# Mutations in a nanobody designed against a bacterial DUF5655 domain-containing protein

Target sequence: MPTASNKMIGDFSGKPASAAMYTAIESYVMSLGAVTKHLTAQVSFSVNRKFLWVWAYEKTADGTLFLNVRLDRSMEDPHFHRVDQVSANRWNHHVVVKTMEAAESGWLRDLIRAGHEFAAQ

Starting nanobody (VHH): QVQLQESGGGLVQAGGSLRLSCAASGSVSSINVYGWYRQAPGKLRELVAAIIWNGLTNYADSVKGRFTISRDNAKNTVYLQMNSLKAEDTAVYYCNADYVPDDDSYEYWGQGTQVTVSS

A model of the two together, with the target as the first chain:
């Protein structure tokens, strides 16, 4: 039983740009307080429930990072590559992050904060 | 559940072209990335090409300029157009699909299709 998925370890190892973007996102998420990090096939974060998932794929180029932010409402924004309703009151909002500027952007931070507020309820 | 079925493999002369297809069925809306891998006898499986649902692609250096990955969303089908084929391209080609990871697994594999390039 790995402490982290072998797949997740492989997906980040040779991807220094993706890892740097992940580190910037993790730093912000952990600053919001009461956050627990989970390491499975992807990295996820929870308060009373999970709200943010972060991963890369082995086959995508370095500097590509995937996020899902769960909210109790759906949002429309050109940044989302996909929005899925996963239950009656839960929506997943998927973002592809491709630059450090995007990883540190106010827009992404506002989205993550909204997920954190949802997860703290 | 996703099922992937490759087709289009066969015997082709060096310098020729071949187009592989990968038809996806089942819960296909969850797929974020399709890929083609290949494995020649006695060698490790290697990535050939990948395409994200938004159209971004990634290619192995050995196939850049010769192979093109594309997709037809209406048919849930991914293609690998292989031009200027070389003997070194001889391998079993596998379609692969990644969905959003969960705690257990995030990928599906096809059964493979043989491509043989004769000199």
């Amino acid at each position: 039983m790995p402490t982290a998925s072998n797949k997740m370890i492989g997906d980040f190892s040779g991807k220094p740009a993706s890892a740097a973007m992940y580190t910037a996102i993790e730093s912000y998420v952990m600053s919001l307080g009461a956050v627990t990090k989970h390491l499975t096939a992807q990295v996820s974060f929870s308060v009373n429930r999970k709200f943010l998932w972060v991963w890369a794929y082995e086959k995508t180029a370095d500097g590509t990072l995937f996020l899902n932010v769960r909210l109790d409402r759906s949002m429309e924004d050109p940044h989302f590559h996909r929005v899925d309703q996963v239950s009656a009151n839960r929506w997943n909002h998927h973002v592809v992050v491709k630059t450090m500027e995007a990883a540190e952007s106010g827009w992404l931070r506002d989205l993550i904060r909204a997920g954190h507020e949802f997860a703290a309820q | 559940q996703v099922q992937l079925q490759e087709s289009g493999g066969g015997l082709v002369q060096a310098g020729g072209s071949l187009r592989l297809s990968c038809a996806a069925s089942g819960s296909v809306s969850s797929i974020n990335v399709y890929g083609w891998y290949r494995q020649a006898p006695g060698k490790l499986r290697e990535l050939v090409a990948a395409i994200i649902w938004n159209g971004l692609t990634n290619y192995a250096d050995s196939v850049k300029g010769r192979f093109t990955i594309s997709r037809d969303n209406a048919k849930n089908t991914v293609y690998l157009q292989m031009n200027s084929l070389k003997a070194e391209d001889t391998a079993v080609y596998y379609c692969n699909a990644d969905y959003v990871p969960d705690d257990d697994s995030y990928e599906y594999w096809g059964q493979g299709t043989q491509v043989t390039v004769s000199s």

The site centres on a target loop carrying Tyr57 and Lys59, with Trp55, Phe66, His81 and Arg82 on strands and Lys7 on a helix. All three binder CDRs and part of the framework reach it. Numbering is sequential along each chain and follows no antibody scheme. All structures and outcomes here are computed predictions, and none is measured.

Each candidate is made from the best design so far and compared with it. Mutated residues always belong to the binder.

## p.Asp98Arg

Asp98 in CDR3 lies against target Tyr57 and forms a salt bridge with target Lys59. The candidate is predicted to perform far worse than the starting design. No reliable binding pose emerges, probably because arginine turns an attraction to Lys59 into repulsion.

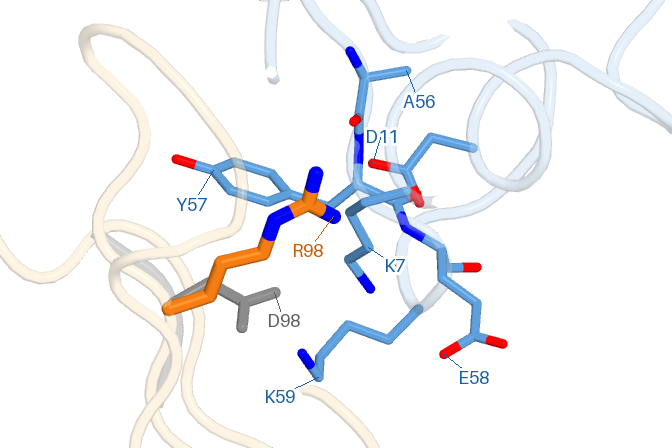
p.Asp98Arg overlaid on the earlier pose, with the old side chain gray, the new one orange and target residues, including Lys7, Tyr57 and Lys59, blue. Each close-up shows one of several predicted models, with close polar atoms joined by dashes; the text goes by what most predictions agree on, which may be fewer bonds.

## p.Asp98Glu/p.Val100Ala/p.Ser105Arg

In CDR3, Asp98 pairs with target Lys59, Val100 touches target Trp55 and His94, and Ser105 has no steady partner. Predicted affinity improves, and all three mutations are carried forward.

The longer Glu98 bridges target Lys7 as well as Lys59, while Ala100 keeps only the Trp55 contact. Arg105 pairs with target Asp11 and hydrogen-bonds to the target Ala41 backbone, although it sits near the like-charged Lys7. Binder Asp102 and Asp103 gain salt bridges to target Arg70 and Lys50, respectively. Better charge pairing plausibly outweighs the hydrogen bonds lost elsewhere, but no single mutation can be credited.

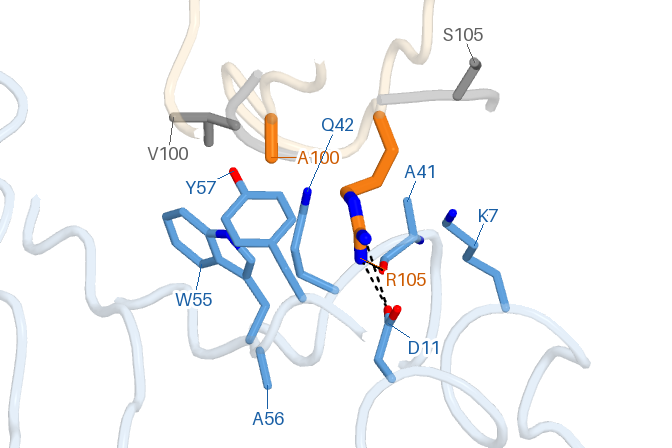
p.Ser105Arg and p.Val100Ala with target Lys7, Asp11, Ala41 and Trp55.

## p.Ser30Asp/p.Gly35Thr/p.Trp53Tyr

Ser30 and Gly35 in CDR1 only graze target Arg82 and Lys59, respectively, and Trp53 in CDR2 rests on target His81. Binding is expected to be far weaker. The model finds no dependable pose, leaving the cause unresolved.

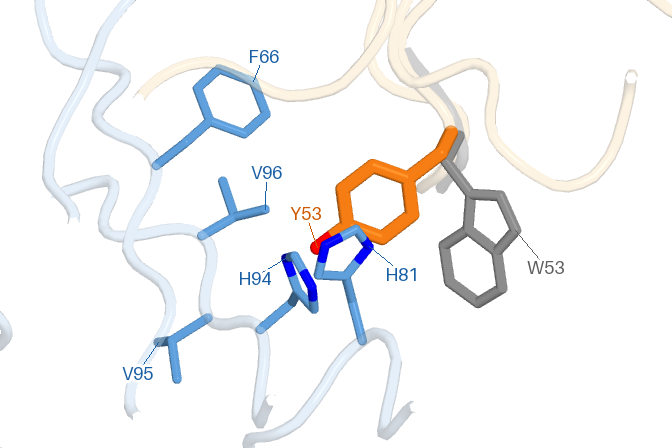
p.Trp53Tyr overlaid on the earlier pose, near target Phe66, His81 and Val96.

## p.Asn96Arg

Asn96 in CDR3 hydrogen-bonds to target Lys59. Modelled affinity declines sharply. No convincing complex forms, likely because a bulky cation replaces a group that accepts a hydrogen bond from the lysine.

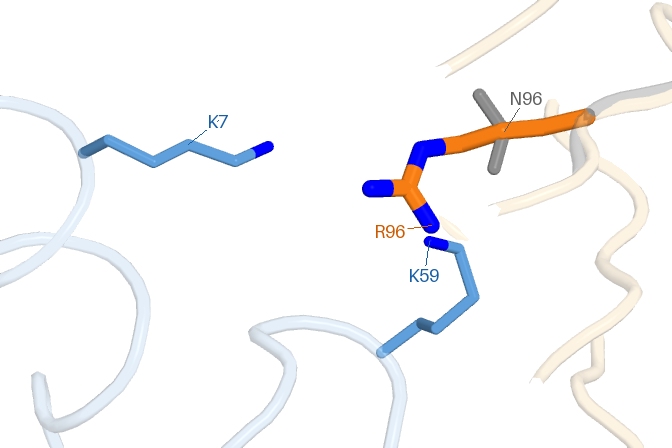
p.Asn96Arg overlaid on the earlier pose, with target Lys7 and Lys59.

## p.Trp53Arg/p.Asp103Ser/p.Arg105Thr

Binder Trp53 touches target His81. Asp103 pairs with target Lys50 and hydrogen-bonds to the target's own Trp53, while Arg105 pairs with target Asp11. The candidate is predicted to perform far worse. Its pose is uncertain, and losing charge pairs together with an aromatic contact is a plausible cause.

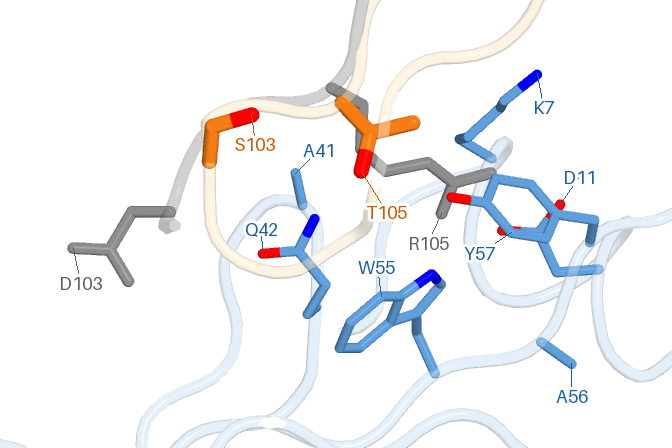
p.Arg105Thr and p.Asp103Ser overlaid on the earlier pose, with target Lys7, Asp11 and Gln42.

## p.Val33Ala/p.Tyr34Trp/p.Glu98Asp

In CDR1, Val33 touches target Tyr57 and Lys59, and Tyr34 skims that lysine. Glu98 bridges target Lys7 and Lys59. The computed verdict is an impaired binder.

Ala33 loses Lys59, Trp34 remains peripheral, and Asp98 no longer reaches Lys7. The shorter side chains may explain the decline, though their effects cannot be separated.

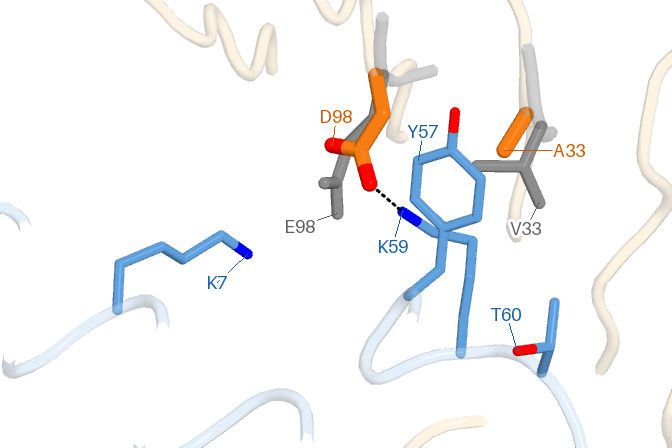
p.Glu98Asp and p.Val33Ala with target Lys7, Tyr57 and Lys59.

## p.Asn32Asp

Asn32 in CDR1 lies against target Tyr57 and hydrogen-bonds to it. The candidate is expected to bind far more tightly and becomes the best design so far.

Asp32 keeps those interactions, touches target Phe66 and forms a salt bridge with target Arg82. Aspartate has nearly the shape of asparagine, so the gain probably comes from adding a complementary charge without disturbing the fit.

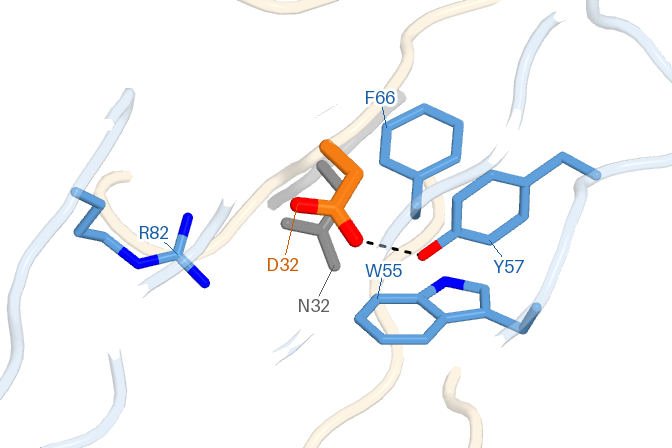
p.Asn32Asp with target Tyr57, Phe66 and Arg82.

## p.Gly35Asn

Gly35 makes only marginal contact with target Lys59. Predicted affinity falls steeply. Asn35 adds no firm interaction, and binder Val33 and Ala50 lose their hold on Lys59, suggesting that a side chain here disturbs the lysine's seat.

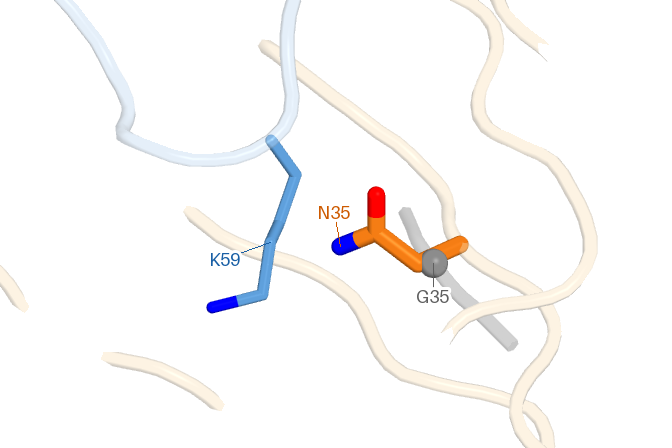
p.Gly35Asn beside target Lys59.

## p.Asp102Gly

Asp102 in CDR3 pairs with target Arg70 and hydrogen-bonds to target Asn92. The candidate performs better in the model, and the mutation is kept.

Gly102 gives up those interactions but makes backbone hydrogen bonds to target Gln42 and Trp53. Binder Arg105 also gains a hydrogen bond to Gln42 and contact with target Tyr57. Glycine's flexibility may let the loop settle in a way that is worth more than the salt bridge.

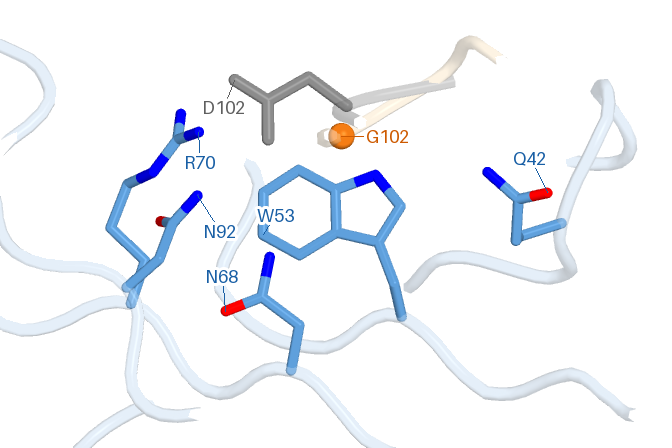
p.Asp102Gly with target Gln42, Trp53, Arg70 and Asn92.

## p.Glu98Trp/p.Tyr99Val/p.Arg105Tyr

Glu98 bridges target Lys7 and Lys59, Tyr99 brushes target Tyr57, and Arg105 pairs with target Asp11. The predicted result is a severely impaired binder. No pose is well supported, perhaps because aromatic rings cannot replace the salt bridges.

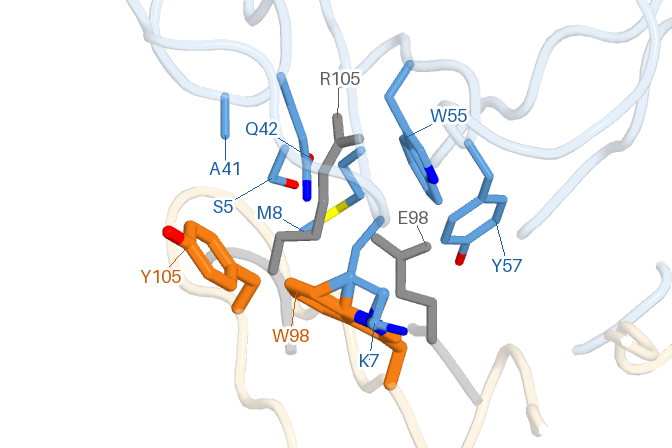
p.Arg105Tyr and p.Glu98Trp with target Lys7, Gln42, Trp55 and Tyr57.

## p.Gly35Ala/p.Asn58Leu/p.Tyr99Ala

Gly35 and Tyr99 lie at the edge of contact with target Lys59 and Tyr57, respectively. Asn58 in CDR2 hydrogen-bonds to the Lys59 backbone and touches target Thr60 and Ala61. Much weaker binding is expected.

The pose shifts, with Ala35 and Leu58 against Lys59 and Ala99 still peripheral. Leucine's side chain cannot make the hydrogen bond, which may contribute along with crowding at position 35.

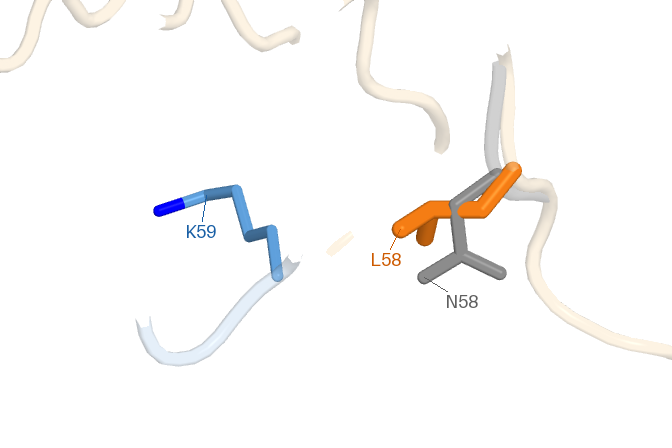
p.Asn58Leu beside target Lys59, with the old binder overlaid on the new pose.

## p.Gly35Ser

Gly35 sits just within reach of target Lys59. Computed affinity declines. Ser35 hydrogen-bonds to the lysine and binder Glu107 gains a salt bridge to it, while binder Leu56 loses target Lys98. These contacts do not readily explain the decline, but even a small side chain may be poorly accommodated here.

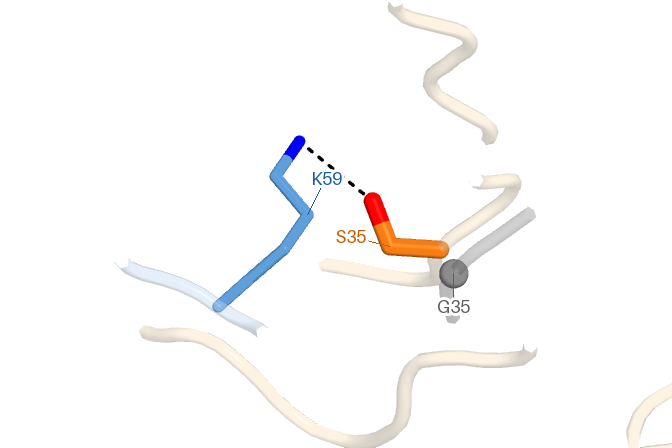
p.Gly35Ser beside target Lys59.

## p.Ser29Ile/p.Asn96Leu/p.Glu98Phe

Ser29 in CDR1 grazes target Arg82. Asn96 and Glu98 both engage target Lys59, and Glu98 also pairs with target Lys7. The candidate is predicted to perform far worse. It has no reliable pose, plausibly because hydrophobic groups deprive the lysines of polar partners.

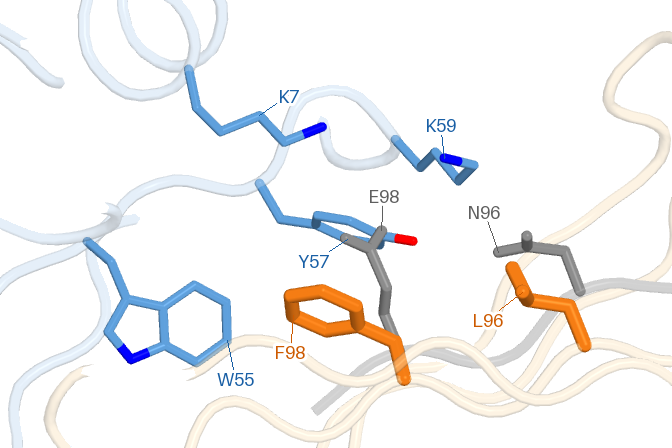
p.Glu98Phe and p.Asn96Leu with target Lys7, Tyr57 and Lys59.

## p.Asp32Ser/p.Ile52Leu/p.Asp104Gln

Asp32 pairs with target Arg82, Ile52 in CDR2 touches target Phe66 and Val96, and the Asp104 backbone in CDR3 hydrogen-bonds to target Gln42. The model indicates an impaired binder.

Ser32 keeps the hydrogen bond to target Tyr57 but loses Arg82 and Phe66. Leu52 trades Val96 for target Thr60, and Gln104 only skims Gln42. The lost salt bridge is a likely contributor, consistent with p.Asn32Asp, but is not isolated here.

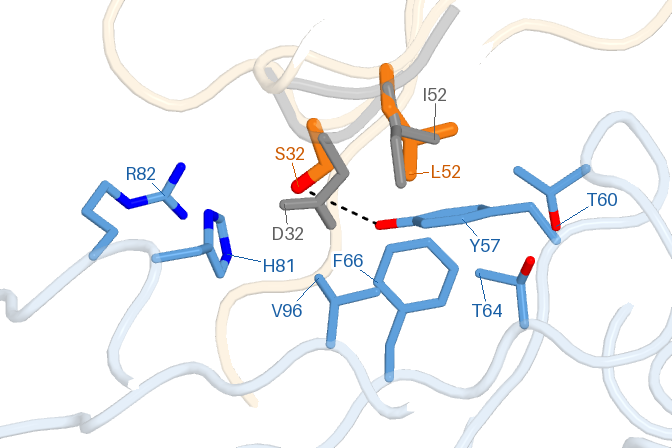
p.Asp32Ser and p.Ile52Leu with target Tyr57, Phe66, Arg82 and Val96.

## p.Ala50Ser

Ala50 in CDR2 rests against target Lys59. The candidate is expected to bind about as tightly as the best design so far, which keeps Ala50. Ser50 retains the contact and adds a hydrogen bond to the Lys59 backbone, whose benefit may be offset by stripping water from the hydroxyl.

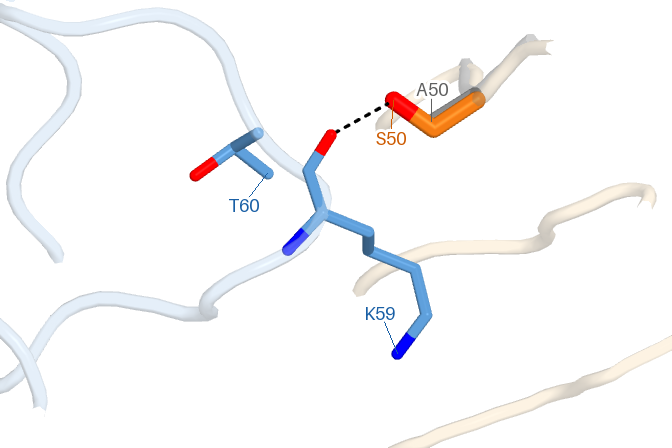
p.Ala50Ser with target Lys59 and Thr60.

## p.Ser30Gly

The Ser30 backbone hydrogen-bonds to target Arg82. Predicted affinity drops sharply. Gly30 keeps that bond, and binder Ala100 loses contact with target Gln42. So small a change does not account for the drop, although a more flexible CDR1 could contribute.

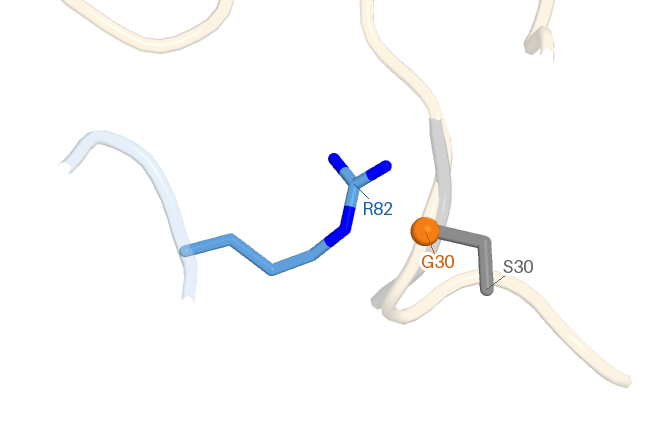
p.Ser30Gly beside target Arg82.

## p.Gly35Gln/p.Tyr99Leu/p.Arg105Ser

Gly35 and Tyr99 lightly contact target Lys59 and Tyr57, respectively. Arg105 pairs with target Asp11 and hydrogen-bonds to target Gln42 and the backbone of target Ala41 and Ala56. The candidate performs far worse in the model. No dependable pose emerges, and both bulk at position 35 and loss of the arginine's network are plausible causes.

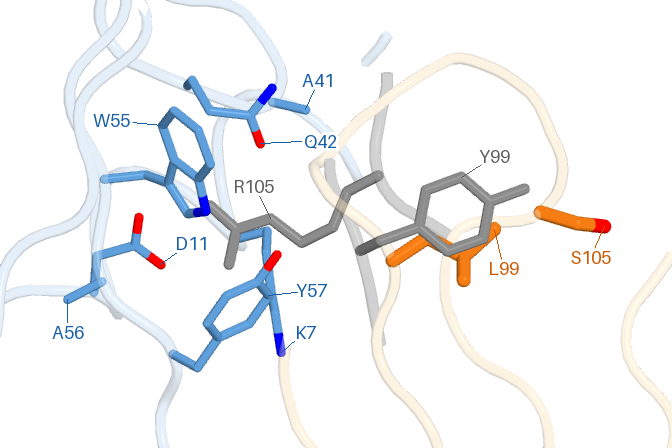
p.Arg105Ser and p.Tyr99Leu overlaid on the earlier pose, with target Asp11, Ala41, Gln42 and Tyr57.

## The final design

The best design overall carries p.Asn32Asp/p.Asp98Glu/p.Val100Ala/p.Asp102Gly/p.Ser105Arg. It is predicted to bind far better than the start, and its interface is modelled with confidence.

Final sequence: QVQLQESGGGLVQAGGSLRLSCAASGSVSSIDVYGWYRQAPGKLRELVAAIIWNGLTNYADSVKGRFTISRDNAKNTVYLQMNSLKAEDTAVYYCNAEYAPGDDRYEYWGQGTQVTVSS

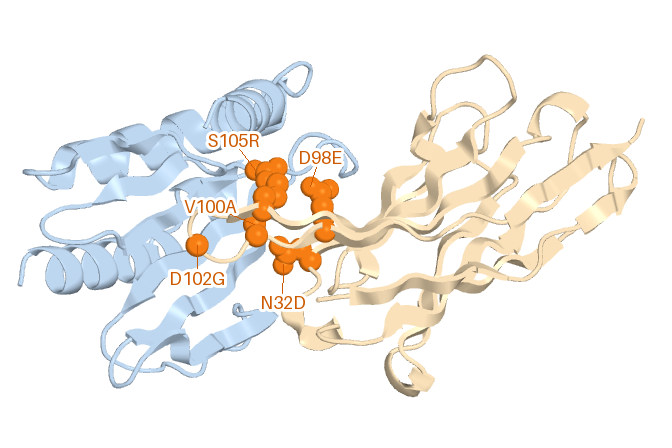
The final complex, with the target pale blue, the binder pale orange and side chains that differ from the start as orange spheres.

## What the target wants from a binder

The predictions favor acidic side chains facing the target's basic residues: binder Asp32 at Arg82, Glu98 at Lys7 and Lys59, and Asp103 at Lys50. Binder Arg105 supplies the opposite charge for target Asp11. Of these, only Asp32 has its benefit shown by a single mutation. Charge pairing has limits, since position 102 does better as a glycine bonding through its backbone.

Target Lys59 appears to need a close-fitting, partly polar seat, with binder Asn96 and Asn58 as hydrogen-bond partners, Val33 alongside, alanine or serine at 50 and glycine at 35. Binder Ile52 and Trp53 provide hydrophobic contact with target Phe66, His81 and Val96, though neither is varied alone.

The predictions disfavor arginine at binder position 96 or 98, glycine at 30 and every side chain tried at 35. Candidates with hydrophobic residues at 58, 96 or 98, or with Arg105 replaced, also fare poorly, always in combination with other mutations.